How does a small helical protein bind a surface where exposed hydrophobic side chains lie among carboxylates and backbone groups that would otherwise bond to water? That is the problem posed by this site, a patch of helix, strand and loop on the spermatogenesis-associated protein 20-like TRX domain-containing protein of an unclassified Sulfurovum.

The target sequence, possibly a single domain of that protein: MLKSQGIITAIIWIGLLFSYVYGEETIQVVHQQVGTPPAYEKLSWETDMDHAFERAKKEHKNVMIMVEDTRCKWCKNIKKGALSDPKVQDKLQSYILLKVQRSDKKNANRIEDFTGAIPSFYFMQPDQEVFESVVGYFATEDFLDFLKVLEEENEVFDL

The starting design, a 77-residue minibinder that meets the target with two helices: GEETEEERLRRLLIELLDAYRQMRREARAELNAELEANAGDGPRSDAIAKALSAQNLRDYKEYKARFHVILDQIRAQ

Backbone model:
């Protein structure tokens, strides 16, 4: 069994060092970036579940549902990370994007695979059949790799 | 006809995907059972969900590695 006290102490010391360095750079970055909308806002999200699936049927697109909440730190982190990356955004163009709040129980409960953990992502056909799901935070490279594998799966089975 | 090597490899890929999806469904059922058993204990429920998220990521990476091995063999046909 790993002793967590030693790991916690090391993290605290590393965190203090990063605060010194990031404090200076963070101040500069904040001053340079005030008022600029984040890259995440370039994504176009549906918020009406029925409308999203009506669009999916009409446009012959699958749906990616993100379940989140406004106070979720890791939801904020993935919005600043993977969902702001231009390569990820390019791949997401092939999906109807639907955002569901965890606190919206009527809509969140319509997602059969949803277990309460956020952020979480569900990939559905237009008939609402789930063909893939992702639970938790993924770094940008991992999220991009996940989307690439989904494309490869679709190519293999569409031949 | 006889099944070609490419057709065999595509069948193995379907079997791999089906096995991964079944494992994911079983992991989801286990999570639901554990969350139900620990209802009302928020910290414990959060710890359970976090541990299963880490496990899901590891399982996905193993699936992805095997998927790519077979896909590379298909592309070599």
């Amino acid at each position: 069994m790993l002793k967590s006290q030693g790991i916690i102490t090391a993290i605290i010391w590393i965190g203090l060092l990063f605060s010194y360095v990031y404090g200076e750079e963070t101040i500069q970055v904040v001053h340079q970036q005030v008022g600029t909308p984040p890259a995440y806002e370039k994504l176009s999200w549906e918020t009406d579940m029925d409308h999203a699936f009506e669009r999916a049927k009409k446009e012959h697109k699958n749906v990616m549902i993100m379940v989140e909440d406004t106070r979720c730190k890791w939801c904020k982190n993935i919005k600043k990370g993977a969902l702001s990356d231009p390569k990820v955004q390019d791949k997401l163009q092939s999906y109807i994007l639907l955002k569901v709040q965890r606190s919206d129980k009527k809509n969140a409960n319509r997602i059969e695979d949803f277990t309460g953990a956020i952020p979480s992502f569900y990939f559905m056909q237009p008939d609402q059949e789930v063909f893939e799901s992702v639970v938790g935070y993924f770094a940008t490279e991992d999220f991009l790799d996940f989307l690439k594998v989904l494309e490869e799966e679709n190519e293999v089975f569409d031949l | 006809g006889e099944e070609t090597e490419e057709e065999r490899l595509r069948r193995l890929l379907i079997e791999l995907l089906d096995a991964y999806r079944q494992m994911r469904r079983e992991a989801r059922a286990e999570l639901n059972a554990e969350l139900e058993a620990n209802a009302g204990d928020g910290p414990r429920s959060d710890a359970i969900a976090k541990a299963l998220s880490a496990q899901n990521l590891r399982d996905y990476k193993e699936y992805k590695a095997r998927f790519h091995v077979i896909l590379d063999q298909i592309r070599a046909q």

All structures and binding outcomes here are computed rather than measured. Every residue mentioned with a number above 100 belongs to the target, and the others belong to the binder. Each round is compared with the baseline, meaning the best design so far.

Round 1. Think of H68N as a predicted downgrade to binding. On helix 2, H68 hydrogen-bonds to the target's E152. Asparagine may be too short to keep that bond, but the variant cannot be placed reliably on the target, so this is conjecture. H68 stays.

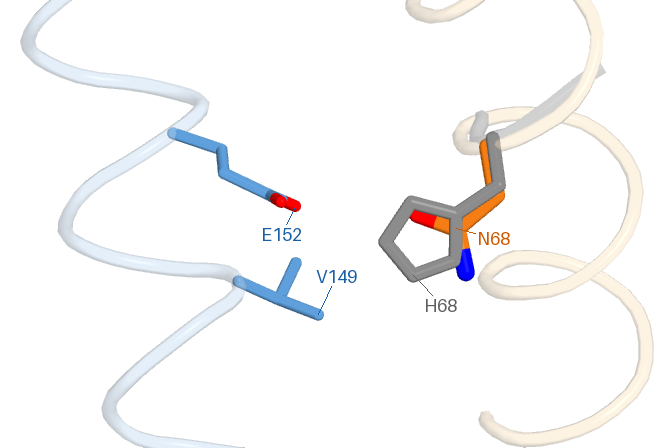
H68N, laid onto the earlier pose near V149 and E152, with the old side chain gray, the new one orange and target residues blue. Only one of the repeated predictions is pictured each time, with dashes for its possible hydrogen bonds; a bond that most other predictions lack is treated as absent in the text.

Round 2. A change is made to the binder, Y63N, and the predicted outcome for binding is a decline. Y63, also on helix 2, lies against E153 and hydrogen-bonds to it. Asparagine offers neither the ring nor the reach, a plausible explanation, although the modelled complex is too uncertain to confirm it. The starting design remains the baseline.

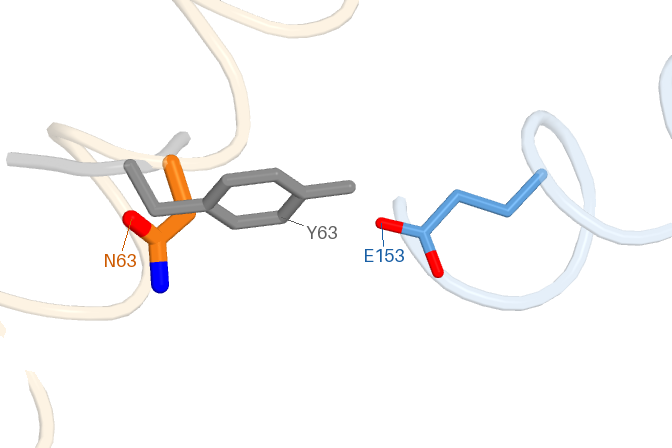
Y63N beside the target's E153.

Round 3. Binding after N32R is predicted to be much stronger. On helix 1, N32 only grazes the target's loop residue T115, whereas the longer arginine rests against it. The binder also shifts: R21 gains a salt bridge to E153, R28 meets S133 and L35 meets A117, while R24 loses its bridge to E132. The benefit may come from this reseating as much as from the local contact. N32R enters the baseline.

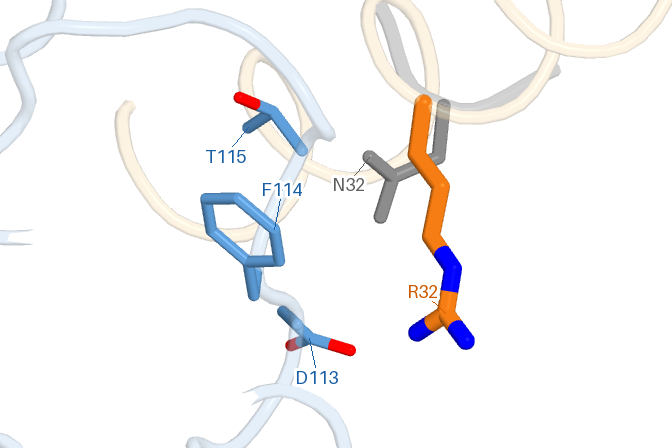
N32R near D113, F114 and T115, with the old binder laid onto the new pose.

Round 4. Computed affinity following R28M/I48M turns out lower. R28, on helix 1, touches T115 and hydrogen-bonds to S133 in a target strand. Methionine keeps T115 and reaches V135, but cannot donate that bond. The pose shifts, moving L35 from A117 to T115. Position 48, on helix 2, makes no lasting contact either way, so suspicion falls on R28M, though the two are not separated. Neither is kept.

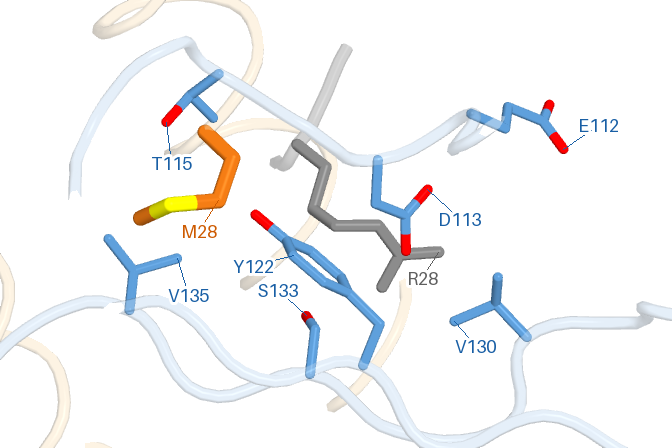
R28M among target residues including T115, S133 and V135.

Round 5. Think of R44S as a large downgrade to modelled binding. Neither side chain at this helix 2 position holds on to the target, so direct contacts do not explain the result. The binder does move, losing the packing of R28 against S133, R32 against T115 and L35 against A117. R44 may support the binder's shape or placement indirectly, and it stays.

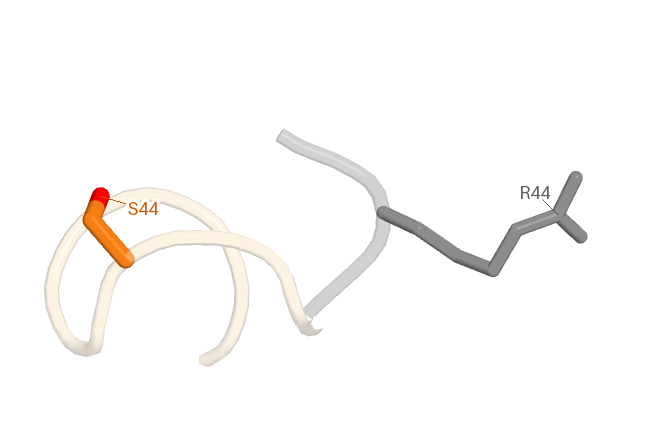
R44S, with the old binder laid onto the new pose and no target residue close enough to draw.

Round 6. The binder receives L17I/Y60F, and the expected outcome for binding is a large improvement. On helix 1, isoleucine keeps leucine's contact with F157 and adds E153. On helix 2, phenylalanine gives up tyrosine's hydrogen bonds to the backbone of D145 and F146, and nestles against D145, F146 and V149. Nearby, Y63 gains contact with V149. This largely hydrophobic patch may suit a plain ring better than a hydroxyl that must shed water, but either substitution could be responsible. Both are carried forward.

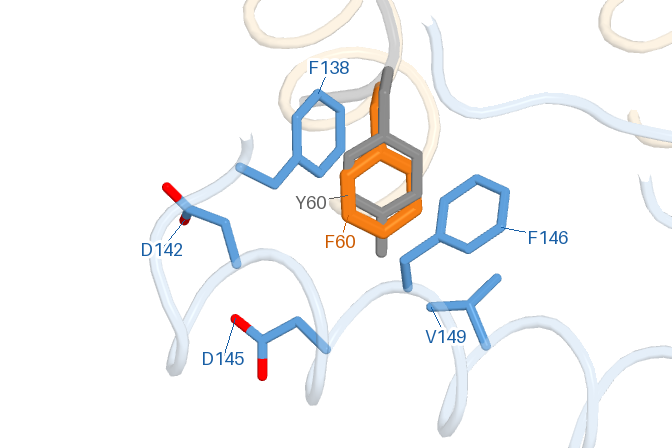
Y60F with the target's F138, D142, D145, F146 and V149.

Round 7. Binding after F67R is predicted to be much weaker. The helix 2 ring spans V149, E152 and E153. Arginine retains V149 and forms a salt bridge with E152, but H68 and L71 both lose E152, and R75 loses its bridge to E155. One attractive charge pair seems to come at the expense of several neighboring interactions. F67 stays.

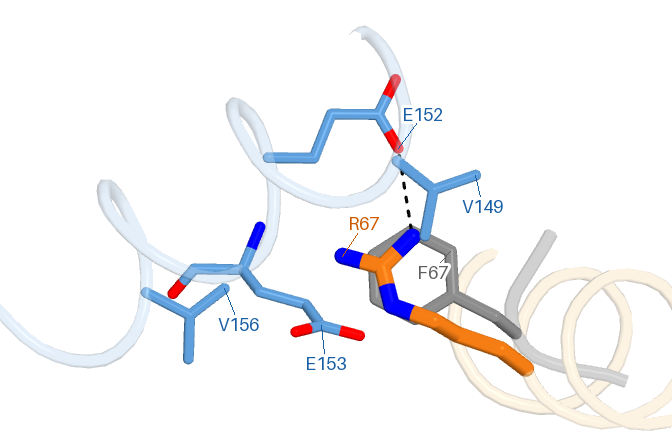
F67R facing V149, E152, E153 and V156.

Round 8. Modelled affinity following R28G/R32E turns out lower. Glycine removes the side chain that lay along D113, T115 and S133, including its hydrogen bond to S133. Glutamate at 32 touches T115 and G116 and bonds to the A117 backbone, but forfeits arginine's salt bridge to D113. L31 also loses T115. Lost packing, a more flexible helix and negative charge near D113 could all contribute. The pair is dropped.

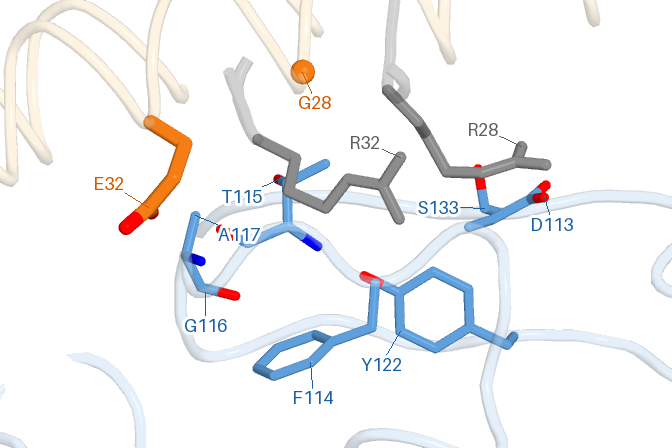
R28G/R32E beside target residues D113 through A117, Y122 and S133.

Round 9. Think of I14M/S53I as neutral for predicted binding. On helix 1, methionine keeps F157 but loses V156. On helix 2, isoleucine exchanges serine's hydrogen bond to the V135 backbone for packing against V135 and G136. The effects may be small or may cancel, and the baseline is unchanged.

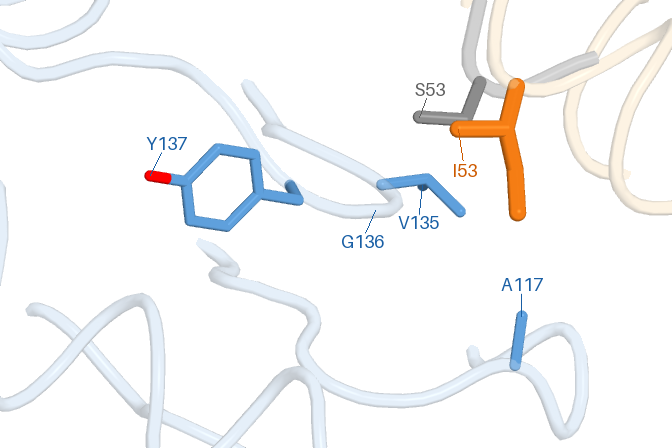
S53I near A117, V135, G136 and Y137.

Round 10. Two changes are made to helix 2, A49E/L52A, and the computed outcome for binding is an improvement. A49 hardly reaches A117. Glutamate lies against it, forms a salt bridge with the target's R102 and accepts a hydrogen bond from the I118 backbone. L52 has no steady partner, and alanine there merely brushes V135. Elsewhere, Y20 gains E132 and L31 gains V135. Matching a carboxylate to a positive spot on this acidic surface is the likelier cause, though it is not tested alone. Both substitutions join the baseline.

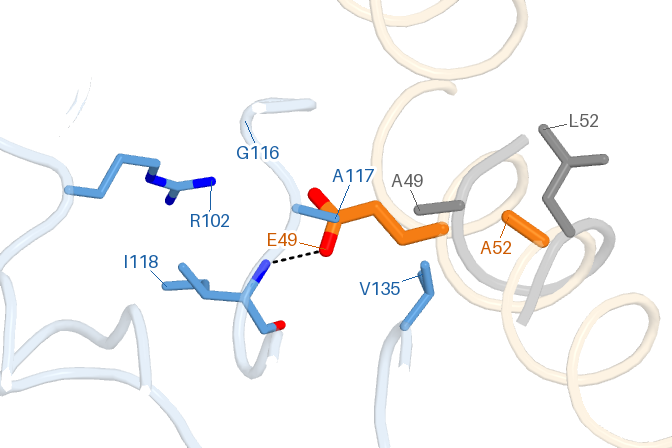
A49E/L52A with R102, G116, A117, I118 and V135.

Round 11. Binding after R32H is predicted to be about the same. Histidine preserves the contact with T115 and adds a hydrogen bond to the F114 backbone. This suggests that covering T115 matters more here than carrying a full positive charge. The baseline keeps R32.

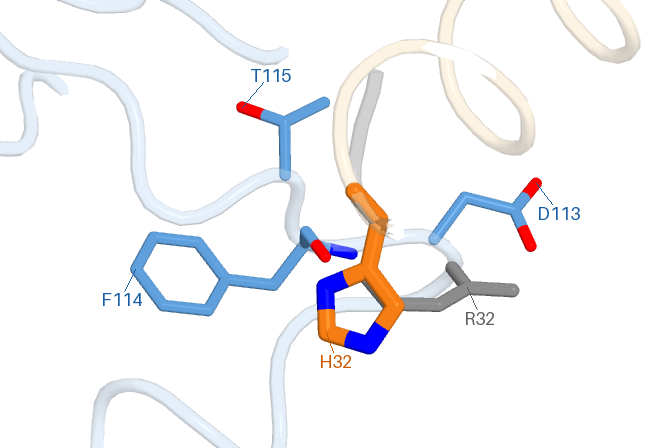
R32H next to D113, F114 and T115.

Round 12. Expected affinity following L31V is essentially unchanged. On helix 1, leucine touches both T115 and V135, while the shorter valine reaches only T115. S53 meanwhile gains contact with G136, so the loss appears either minor or compensated. L31 stays.

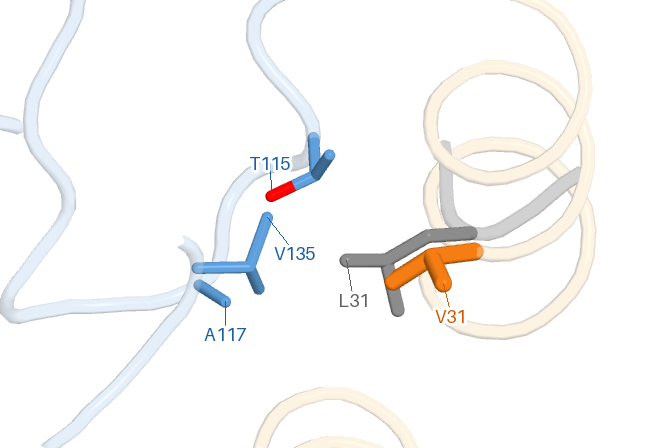
L31V near T115, A117 and V135.

Round 13. Think of R28Q/N56R as a downgrade to computed binding. Glutamine keeps T115 and the hydrogen bond to S133, but replaces the D113 salt bridge with a backbone bond. On helix 2, N56 bonds to the V135 backbone and leans on F138; arginine leaves both for E132 and the S133 backbone. R24 also engages E132, while R21 loses its bridge there and E49 loses its bond to I118. Crowding arginines around one carboxylate may be costly, but neither substitution is isolated. Both are set aside.

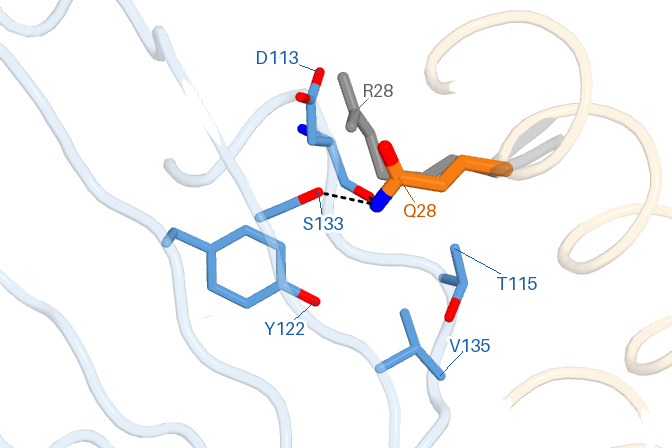
R28Q near D113, T115 and S133, with the old binder laid onto the new pose.

Round 14. The binder receives N56Q, and the predicted outcome for binding is no real change. Glutamine preserves the V135 backbone bond and the F138 contact, adding a bond to the S133 backbone and packing against V134. Y20 loses E132 and Y63 loses V149, perhaps offsetting those gains. Either amide seems to suit this strand, and N56 is retained.

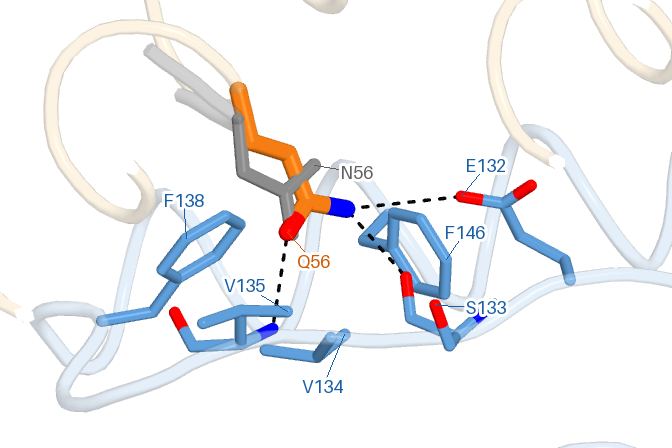
N56Q alongside E132 through V135, F138 and F146.

Round 15. Modelled binding after F67N is about the same. Asparagine only skims V149, E152 and E153, where the ring sits snugly, yet no neighboring contacts are lost. Compare round 7, allowing for its different baseline: the penalty there probably reflects disruption by arginine more than removal of the ring. F67 remains.

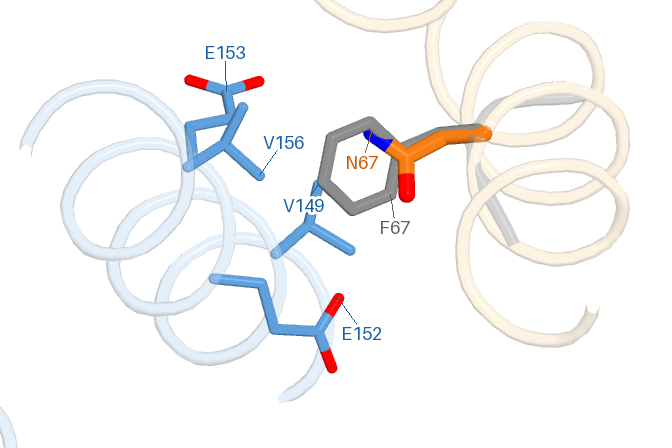
F67N opposite V149, E152, E153 and V156.

Round 16. Predicted affinity following R28N/K64R turns out roughly unchanged. Asparagine loses D113 but keeps T115 and the S133 hydrogen bond. On helix 2, arginine reproduces lysine's salt bridge to D145 and contact with V149, while F67 slips off V149. The bridge to D113 therefore looks dispensable, unless K64R is compensating. The baseline stands.

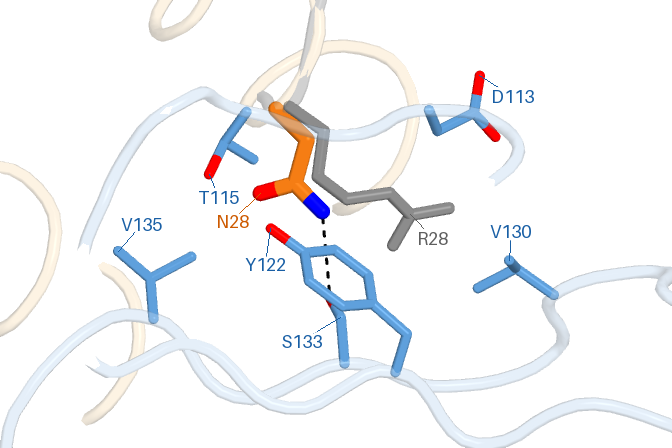
R28N among target residues including D113, T115 and S133.

Round 17. Think of Y20R as a neutral substitution for expected binding. On helix 1, tyrosine's packing against E132 becomes a salt bridge. However, R21 loses its own bridge to E132 and its bond to the F131 backbone, so the new arginine seems mainly to take over its neighbor's partner. Y20 stays.

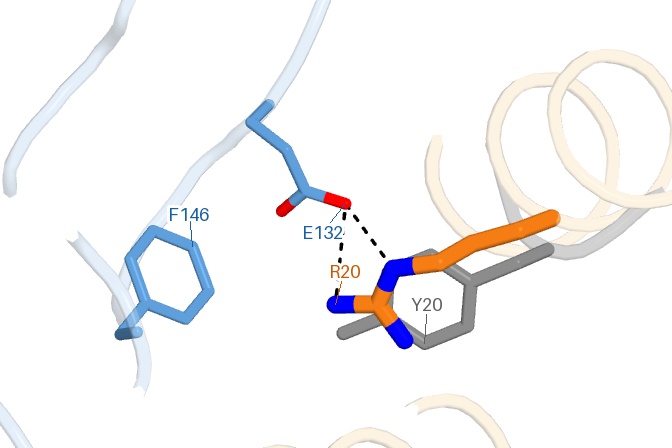
Y20R with the target's E132 and F146.

The best design overall is the one from round 10. It carries L17I/N32R/A49E/L52A/Y60F and is predicted to bind far better than the starting design.

Its sequence: GEETEEERLRRLLIELIDAYRQMRREARAELRAELEANAGDGPRSDAIEKAASAQNLRDFKEYKARFHVILDQIRAQ

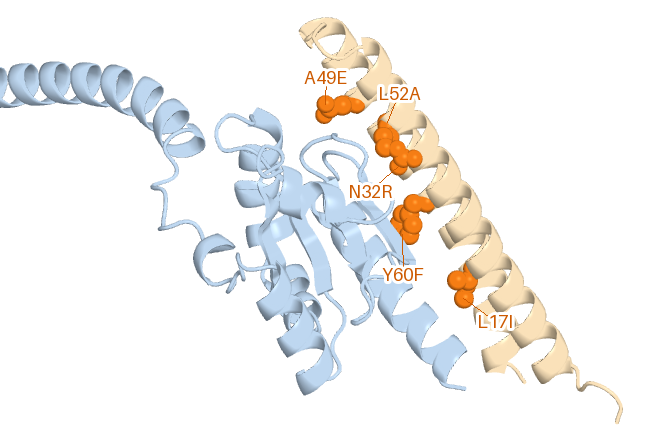
The final complex, with the target pale blue, the binder pale orange and side chains that differ from the start as orange spheres.

Against the target's helical surface, the predictions favor hydrophobic side chains bordered by polar partners for the carboxylates. L13, I14 and I17 cover V156 and F157, and F60 covers F146 and V149, with I17 and F60 supported as a pair. Around them, Y63 and H68 hydrogen-bond to E153 and E152, and a positive side chain at 64 meets D145.

Along the strand and loops, the models favor a side chain at 32 large enough to cover T115, such as arginine or histidine, a hydrogen-bonding partner for S133 at 28, and an amide at 56 for the V135 backbone. R21 serves both E132 and E153, while glutamate at 49, introduced with alanine at 52, complements R102 and the I118 backbone. Positions 20 and 31 tolerate the alternatives tried.

The predictions argue against asparagine at 63 or 68, arginine at 67, and serine at 44, even though that position has no steady target contact. Less certainly, because the evidence comes from pairs, they disfavor methionine or glycine at 28, glutamate at 32 and arginine at 56. Acidic as this site is, an added positive charge is not expected to help binding if it displaces its neighbors' contacts.